The target is a bacterial protein-tyrosine-phosphatase.

Target sequence: MDANRRSSSRTSVLFVCLGNICRSPLAEGVFRHLVEQEGLADRFEIDSAGTGAWHVGDTPDARSSLVAEQHGIELESHARQVESEDFERFDYIIAMDHDNLRSLQRMSDANGSGARVELLRMYEEERDGDEVPDPYYGGSSGFEKVFKMVKRSCKGLLNQLQAA

Starting minibinder sequence: NLSAEEEDELRKRLVQEYARVVKEKGLVEEFRALGKENRKLWTAGKEDEANAIYNKMKEIAQKAAGIPLDSKVAEAALEKFVASFLM

Modelled complex:
Amino acid sequence: MDANRRSSSRTSVLFVCLGNICRSPLAEGVFRHLVEQEGLADRFEIDSAGTGAWHVGDTPDARSSLVAEQHGIELESHARQVESEDFERFDYIIAMDHDNLRSLQRMSDANGSGARVELLRMYEEERDGDEVPDPYYGGSSGFEKVFKMVKRSCKGLLNQLQAA
Amino acid sequence: NLSAEEEDELRKRLVQEYARVVKEKGLVEEFRALGKENRKLWTAGKEDEANAIYNKMKEIAQKAAGIPLDSKVAEAALEKFVASFLM
């Protein structure tokens, strides 16, 4: 693949949760990993952000980094807040839960952008819910459960974006 | 007798009120520090100690705002507010 095709054909995806330290960095890392495994790294621009500001500048939560590492994935993000420019830059803005989605929809309405604002789990085949829950209350297995939800959903997302 | 939509809106307003009061009383940096300690304790497998930090944050927020914990919606709002510093 040449560099010109890369710049003209890339699909841009932004994963969003509240703090950008637990769920959305994990989704970013998992999706990037899957894209790389398929030899599609040059076809995608991938990032994550948060709707809140409490964690701006922080690296991913150690528990998210650990569960990702246990599955061969390294998380390298620094938390940032979603900006109005994201609605112009990204084709897909993917929320973890309904609170994220509503915040993003309000921002999207104010900008009049064409970015698709959607829940991550809508891409999961045979899903038993539509949110990626906050893993804080899930005990030692909560982060693994979140990882598996995120991985299933990211596989579905990649499959749909490849078919487009 | 609130609908699901009315409960959700009330929960959001209460979370916003906790945030407003915590900012107004200059407690944001304390909450950030407690949140970092809580996550560190969870990572170390020290669940009881992590829960003690979580409960301390709830107590501080409740005392600062003075919002009664007399419904499931009020309890959920406090929990969601504190959780925003933990994740």

All structures and binding effects described here are predicted by computation rather than measured.

Problem: Each mutant is compared with its parent, the best binder so far. Categorise R11N (helix 1) with T43D (helix 2): predicted to be affinity-enhancing, affinity-reducing, or affinity-neutral?

Solution: Strongly affinity-reducing in the prediction. In the parent, R11 has no steady target contact and T43 only grazes target R63. The mutant cannot be placed reliably on the target, and those sparse contacts do not explain why. The starting design remains the parent.

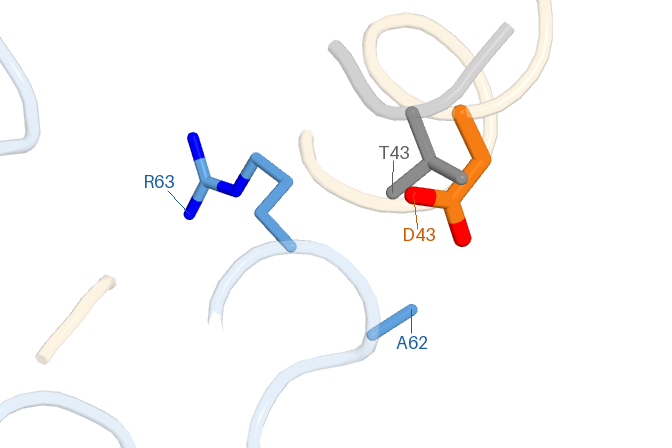
T43D is overlaid on the parent's pose, with the old side chain gray, the new one orange, and target A62 and R63 blue. Only one of the repeated predictions is pictured each time, with dashes for its possible hydrogen bonds; some don't hold up in repeat predictions, and the text doesn't count them.

Problem: Statement: D8Y, in binder helix 1, would impair predicted recognition of the target. True?

Solution: Not true; predicted recognition improves. Binder D8 has no lasting partner, whereas Y8 rests against target D99 and R102. The ring probably adds packing surface, and removing a negative charge near target D99 may also help. D8Y is carried forward.

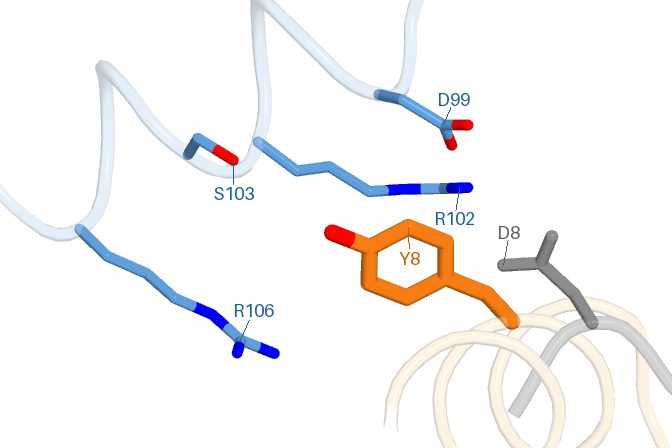
D8Y is shown with target D99, R102, S103 and R106.

Problem: Classify the predicted effect of T43W, in binder helix 2, on binding as increased, decreased, or unchanged.

Solution: Predicted binding is decreased. Binder T43 lightly brushes target A62 and R63, and with tryptophan no dependable binding arrangement emerges. The position may suit a small, neutral side chain, and the parent keeps threonine.

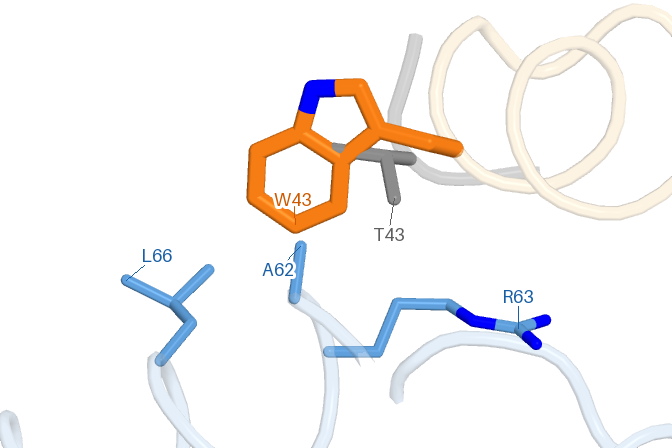
T43W is shown with target A62, R63 and L66.

Problem: Categorise M87I, at the binder's C-terminus: predicted to enhance affinity, reduce it, or be neutral?

Solution: Roughly affinity-neutral, as modelled. Binder M87 lies against target C22, D134, P135 and Y136. Isoleucine trades C22 and P135 for target L18 and keeps the backbone hydrogen bond to target H55. One set of hydrophobic contacts seems to compensate for the other. M87 stays.

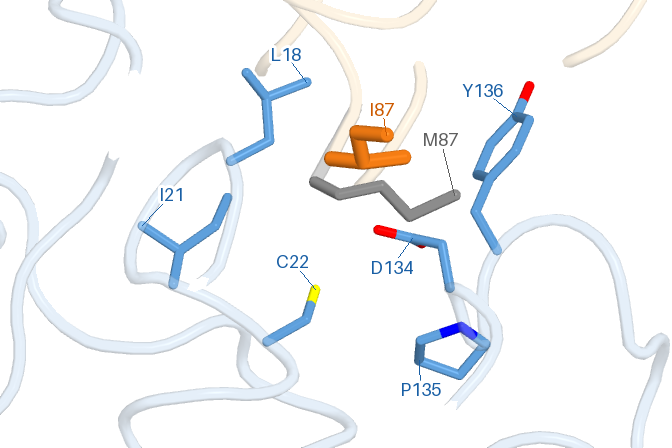
M87I is shown with target L18, C22, D134, P135 and Y136.

Problem: Statement: F85V, in binder helix 4, would impair predicted recognition. True?

Solution: True, predicted recognition is impaired. Like F85, valine touches target W54. Its backbone also gains a hydrogen bond to target H55, and binder R32 gains packing against W54. However, that tryptophan loses its contact with binder K23 and its hydrogen bond with binder S84. The larger phenylalanine may organise this patch better, and it is retained.

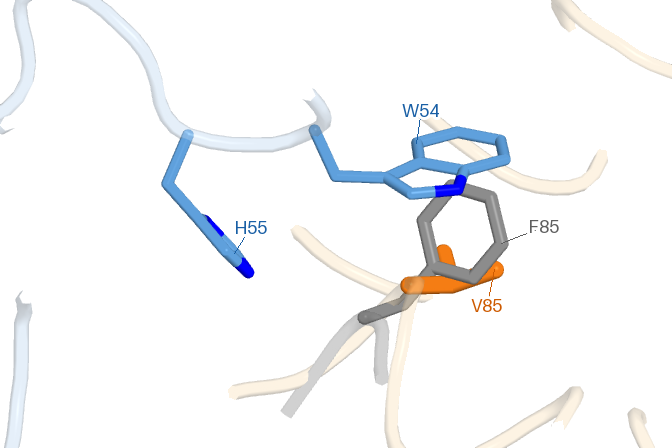
F85V is shown with target W54 and H55.

Problem: Classify predicted binding after S84W, in binder helix 4, as increased, decreased, or unchanged.

Solution: Sharply decreased in the prediction. Binder S84 sits against target L18 and hydrogen-bonds to target W54 and, through its backbone, H55. The mutant has no trustworthy placement, probably because a bulky indole cannot fit where the small hydroxyl does. S84 stays.

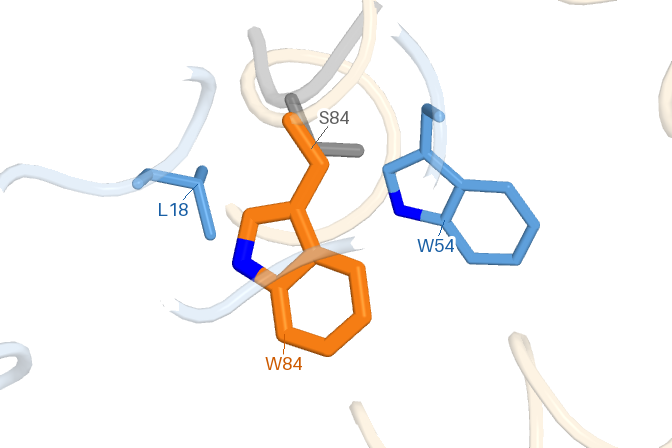
S84W is shown with target L18 and W54.

Problem: Categorise Y54F, in binder helix 3: expected to be affinity-enhancing, affinity-reducing, or affinity-neutral?

Solution: Expected to be about affinity-neutral. Binder Y54 contacts target Y136 and Y137 and hydrogen-bonds to the latter. Phenylalanine, lacking the hydroxyl, keeps only the Y136 packing, which suggests that the Y137 interactions add little here. The parent is unchanged.

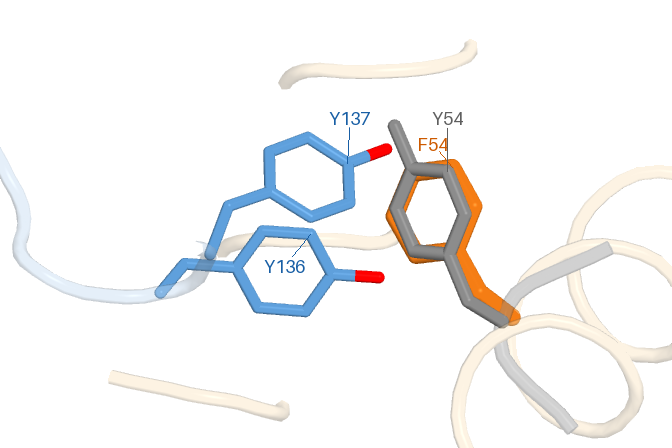
Binder mutation Y54F is shown with target Y136 and Y137.

Problem: Statement: Y8R (binder helix 1) with R39K (helix 2) would impair predicted recognition. True?

Solution: True, predicted recognition is severely impaired. In the parent, Y8 leans on target D99 and R102, while R39 touches target I21 and forms a salt bridge with D61. The mutant yields no reliable complex and is dropped. Losing the aromatic ring may matter, as may lysine's shorter reach, but the two effects cannot be separated.

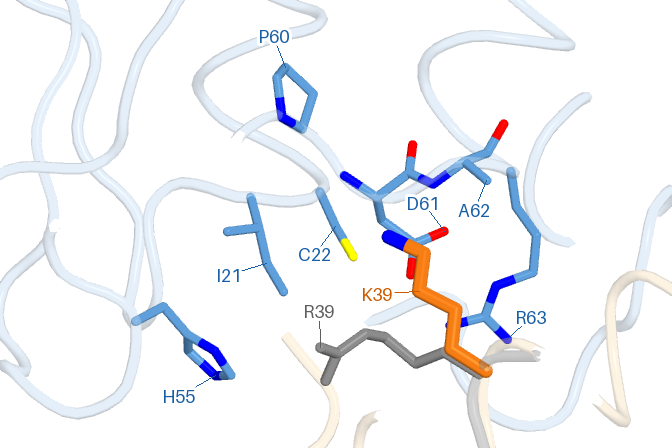
R39K is overlaid on the parent's pose near target I21, D61 and their neighbours.

Problem: Classify predicted binding after Y8Q (binder helix 1) with M87Y (terminal loop) as increased, decreased, or unchanged.

Solution: Predicted binding is decreased. The mutations remove the ring lying on target D99 and R102 and the flexible methionine beside target C22 and P135. The mutant's placement is uncertain. Glutamine may pack less well, or tyrosine may crowd the terminal site. Neither is kept.

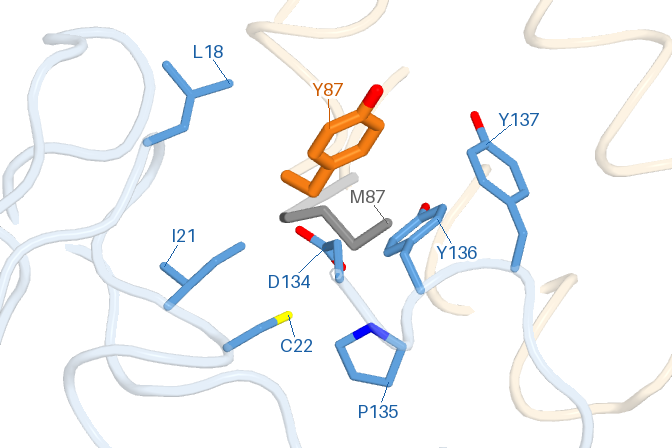
M87Y is shown with target C22, D134, P135, Y136 and nearby residues.

Problem: Categorise S84F (binder helix 4) with M87F (terminal loop): predicted to enhance affinity, reduce it, or be neutral?

Solution: Predicted affinity is greatly reduced. Phenylalanine cannot reproduce the side-chain hydrogen bond from binder S84 to target W54, and it is stiffer than the methionine beside target C22. No convincing complex emerges, so the parent stands. Given S84W, crowding at position 84 could suffice, although neither mutation is tested alone.

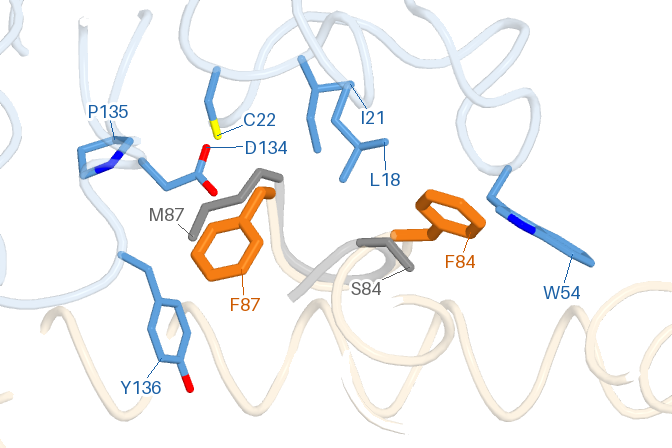
S84F and M87F are shown with target L18, C22, W54, Y136 and nearby residues.

Problem: Statement: K80N, in binder helix 4, would impair predicted recognition. True?

Solution: True, and the predicted loss is large. Binder K80 forms a salt bridge with target D99, which the shorter, neutral asparagine cannot do. The mutant finds no well-defined position, suggesting that this charge pair anchors the interface. K80 is retained.

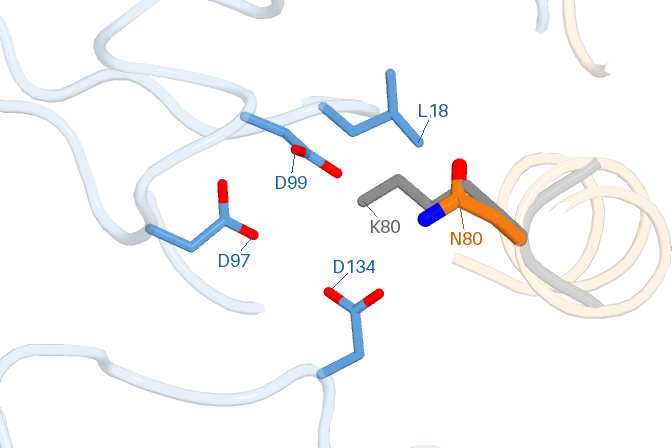
K80N is overlaid on the parent's pose with target L18, D97, D99 and D134.

Problem: Classify predicted binding after M87K, in the binder's terminal loop, as increased, decreased, or unchanged.

Solution: Decreased, as computed. Lysine preserves the backbone hydrogen bond to target H55 and the packing against D134 and Y136, but loses target C22 and P135. Isoleucine loses those too without penalty, so the likelier costs are lysine's charge and its lack of a compensating contact with target L18. M87 stays.

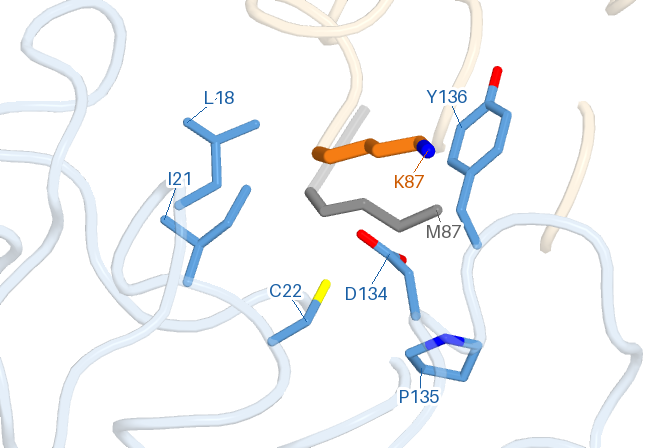
M87K is shown with target L18, C22, D134, P135 and Y136.

Problem: Categorise V28R with R32K, both in binder helix 2: predicted to be affinity-enhancing, affinity-reducing, or affinity-neutral?

Solution: Predicted to be strongly affinity-reducing. Binder V28 rests on target W54, while binder R32 hydrogen-bonds to that residue's backbone and pairs with target D58. The mutant cannot be positioned with confidence and is set aside. A long, charged replacement for valine could spoil the packing, and lysine may not bridge both of arginine's partners. Either or both could be responsible.

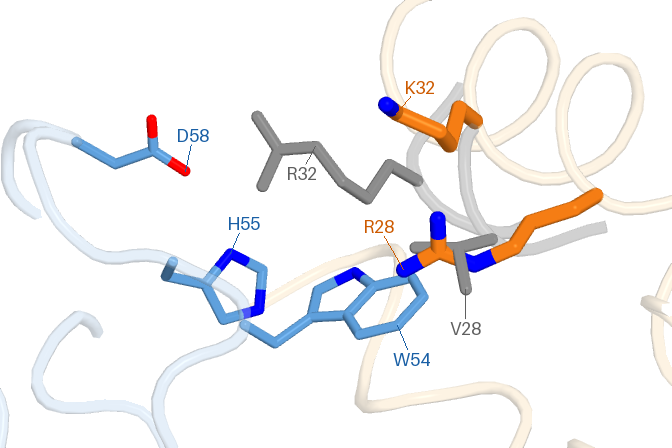
V28R and R32K are shown with target W54, H55 and D58.

Problem: Statement: W42M, in binder helix 2, would impair predicted recognition. True?

Solution: Not true; recognition is predicted to improve. In the parent, W42 lies against target R63, whereas M42 settles on target Y136. A flexible, nonpolar chain plausibly fits that aromatic surface better than a rigid indole. W42M joins D8Y in the parent.

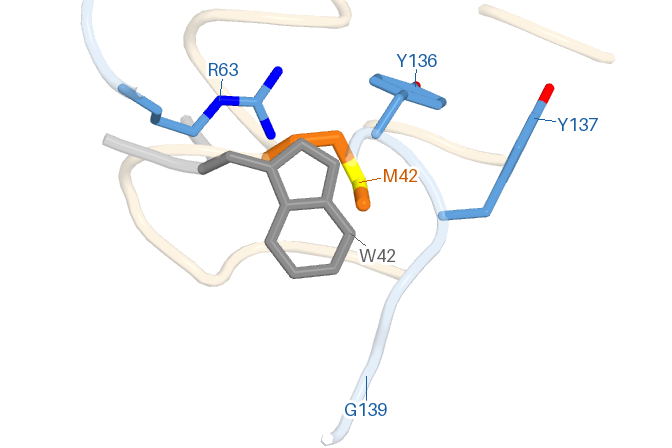
W42M is shown with target R63, Y136, Y137 and G139.

Problem: Classify predicted binding after E9W (binder helix 1) with A83L (helix 4) as increased, decreased, or unchanged.

Solution: Predicted binding is increased. Binder position 9 exchanges a salt bridge with target R106 for packing against it, a favourable setting for an aromatic ring. Binder A83 only skims target Y137, while L83 reaches target D134 and Y136.

Elsewhere, binder Y54 gains packing with target Y136 and a hydrogen bond to Y137, and the backbone of binder M87 switches its hydrogen bond from target H55 to G19. Binder K36 loses a salt bridge to target D58, and binder T43 loses contact with target R63. The added packing probably outweighs these losses, though neither mutation can be credited alone. Both are carried forward.

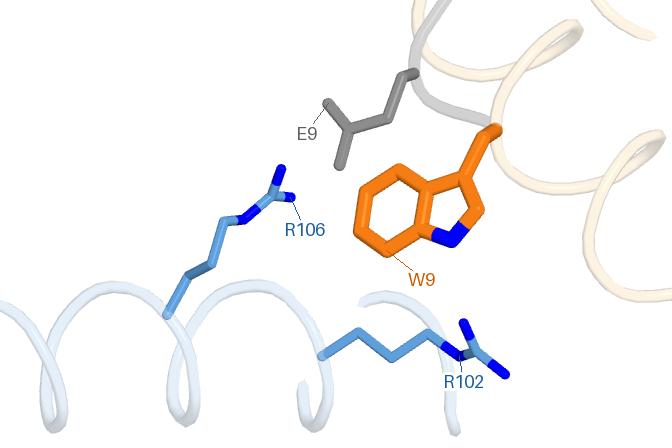
E9W is shown with target R102 and R106.

Problem: Categorise E5Y (binder helix 1) with M42Q (helix 2): predicted to enhance affinity, reduce it, or be neutral?

Solution: Affinity-reducing, as modelled. Binder E5 forms a salt bridge with target R102, while Y5 finds no steady partner. Binder Q42 still touches target Y136 and adds packing and a hydrogen bond with target R63. The lost charge pair, or the cost of burying a polar amide, may outweigh those additions. Neither mutation is kept.

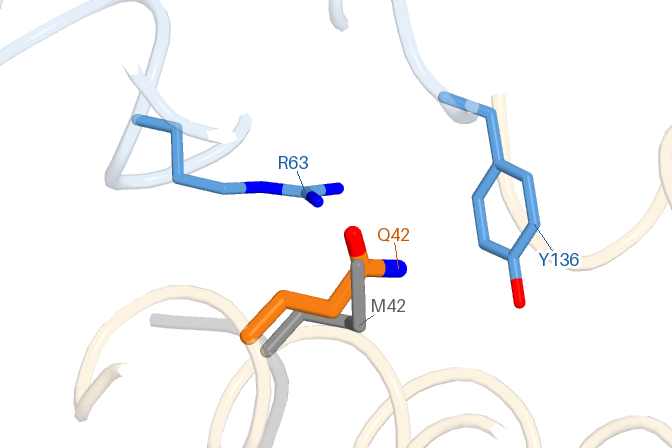
M42Q is shown with target R63 and Y136.

The best design overall carries D8Y, E9W, W42M and A83L, and is predicted to bind far better than the start, with a confidently modelled interface.

Final sequence: NLSAEEEYWLRKRLVQEYARVVKEKGLVEEFRALGKENRKLMTAGKEDEANAIYNKMKEIAQKAAGIPLDSKVAEAALEKFVLSFLM

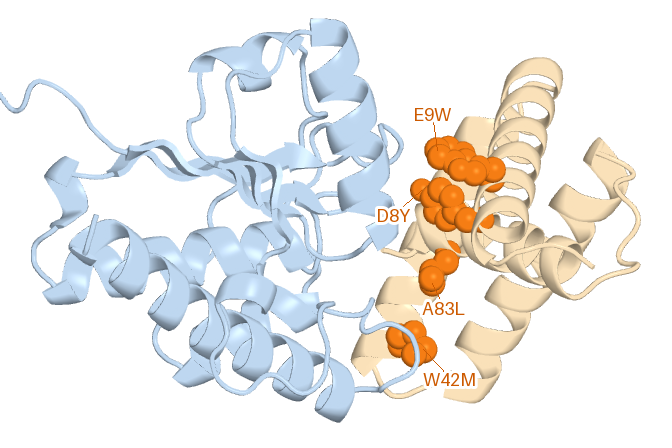
The final complex shows the target in pale blue, the binder in pale orange, and side chains that differ from the start as orange spheres.

The predictions favour a binder that surrounds two aromatic target residues, W54 and Y136. Target W54 is met by binder A19, K23, V28 and R32, together with a large ring at position 85 and a small, hydrogen-bonding serine at 84. Target Y136 is met by binder N38 and largely nonpolar side chains at 42, 54, 83, 86 and 87. Methionine is preferred to tryptophan at 42, phenylalanine is tolerated at 54, and either methionine or isoleucine serves at 87.

Around this core, the favoured design pairs binder K80 and R11 with target D99, binder R32 and R39 with target D58 and D61, and binder E5 with target R102. Aromatic rings at binder positions 8 and 9 lie against target R102 and R106.

The predictions argue against bulky rings at binder positions 43 and 84, shrinking F85, removing the charge at 80, or adding a positive charge at 87. Replacing binder E5, R11, V28, R32 or R39 also looks risky, although that evidence comes only from paired mutations.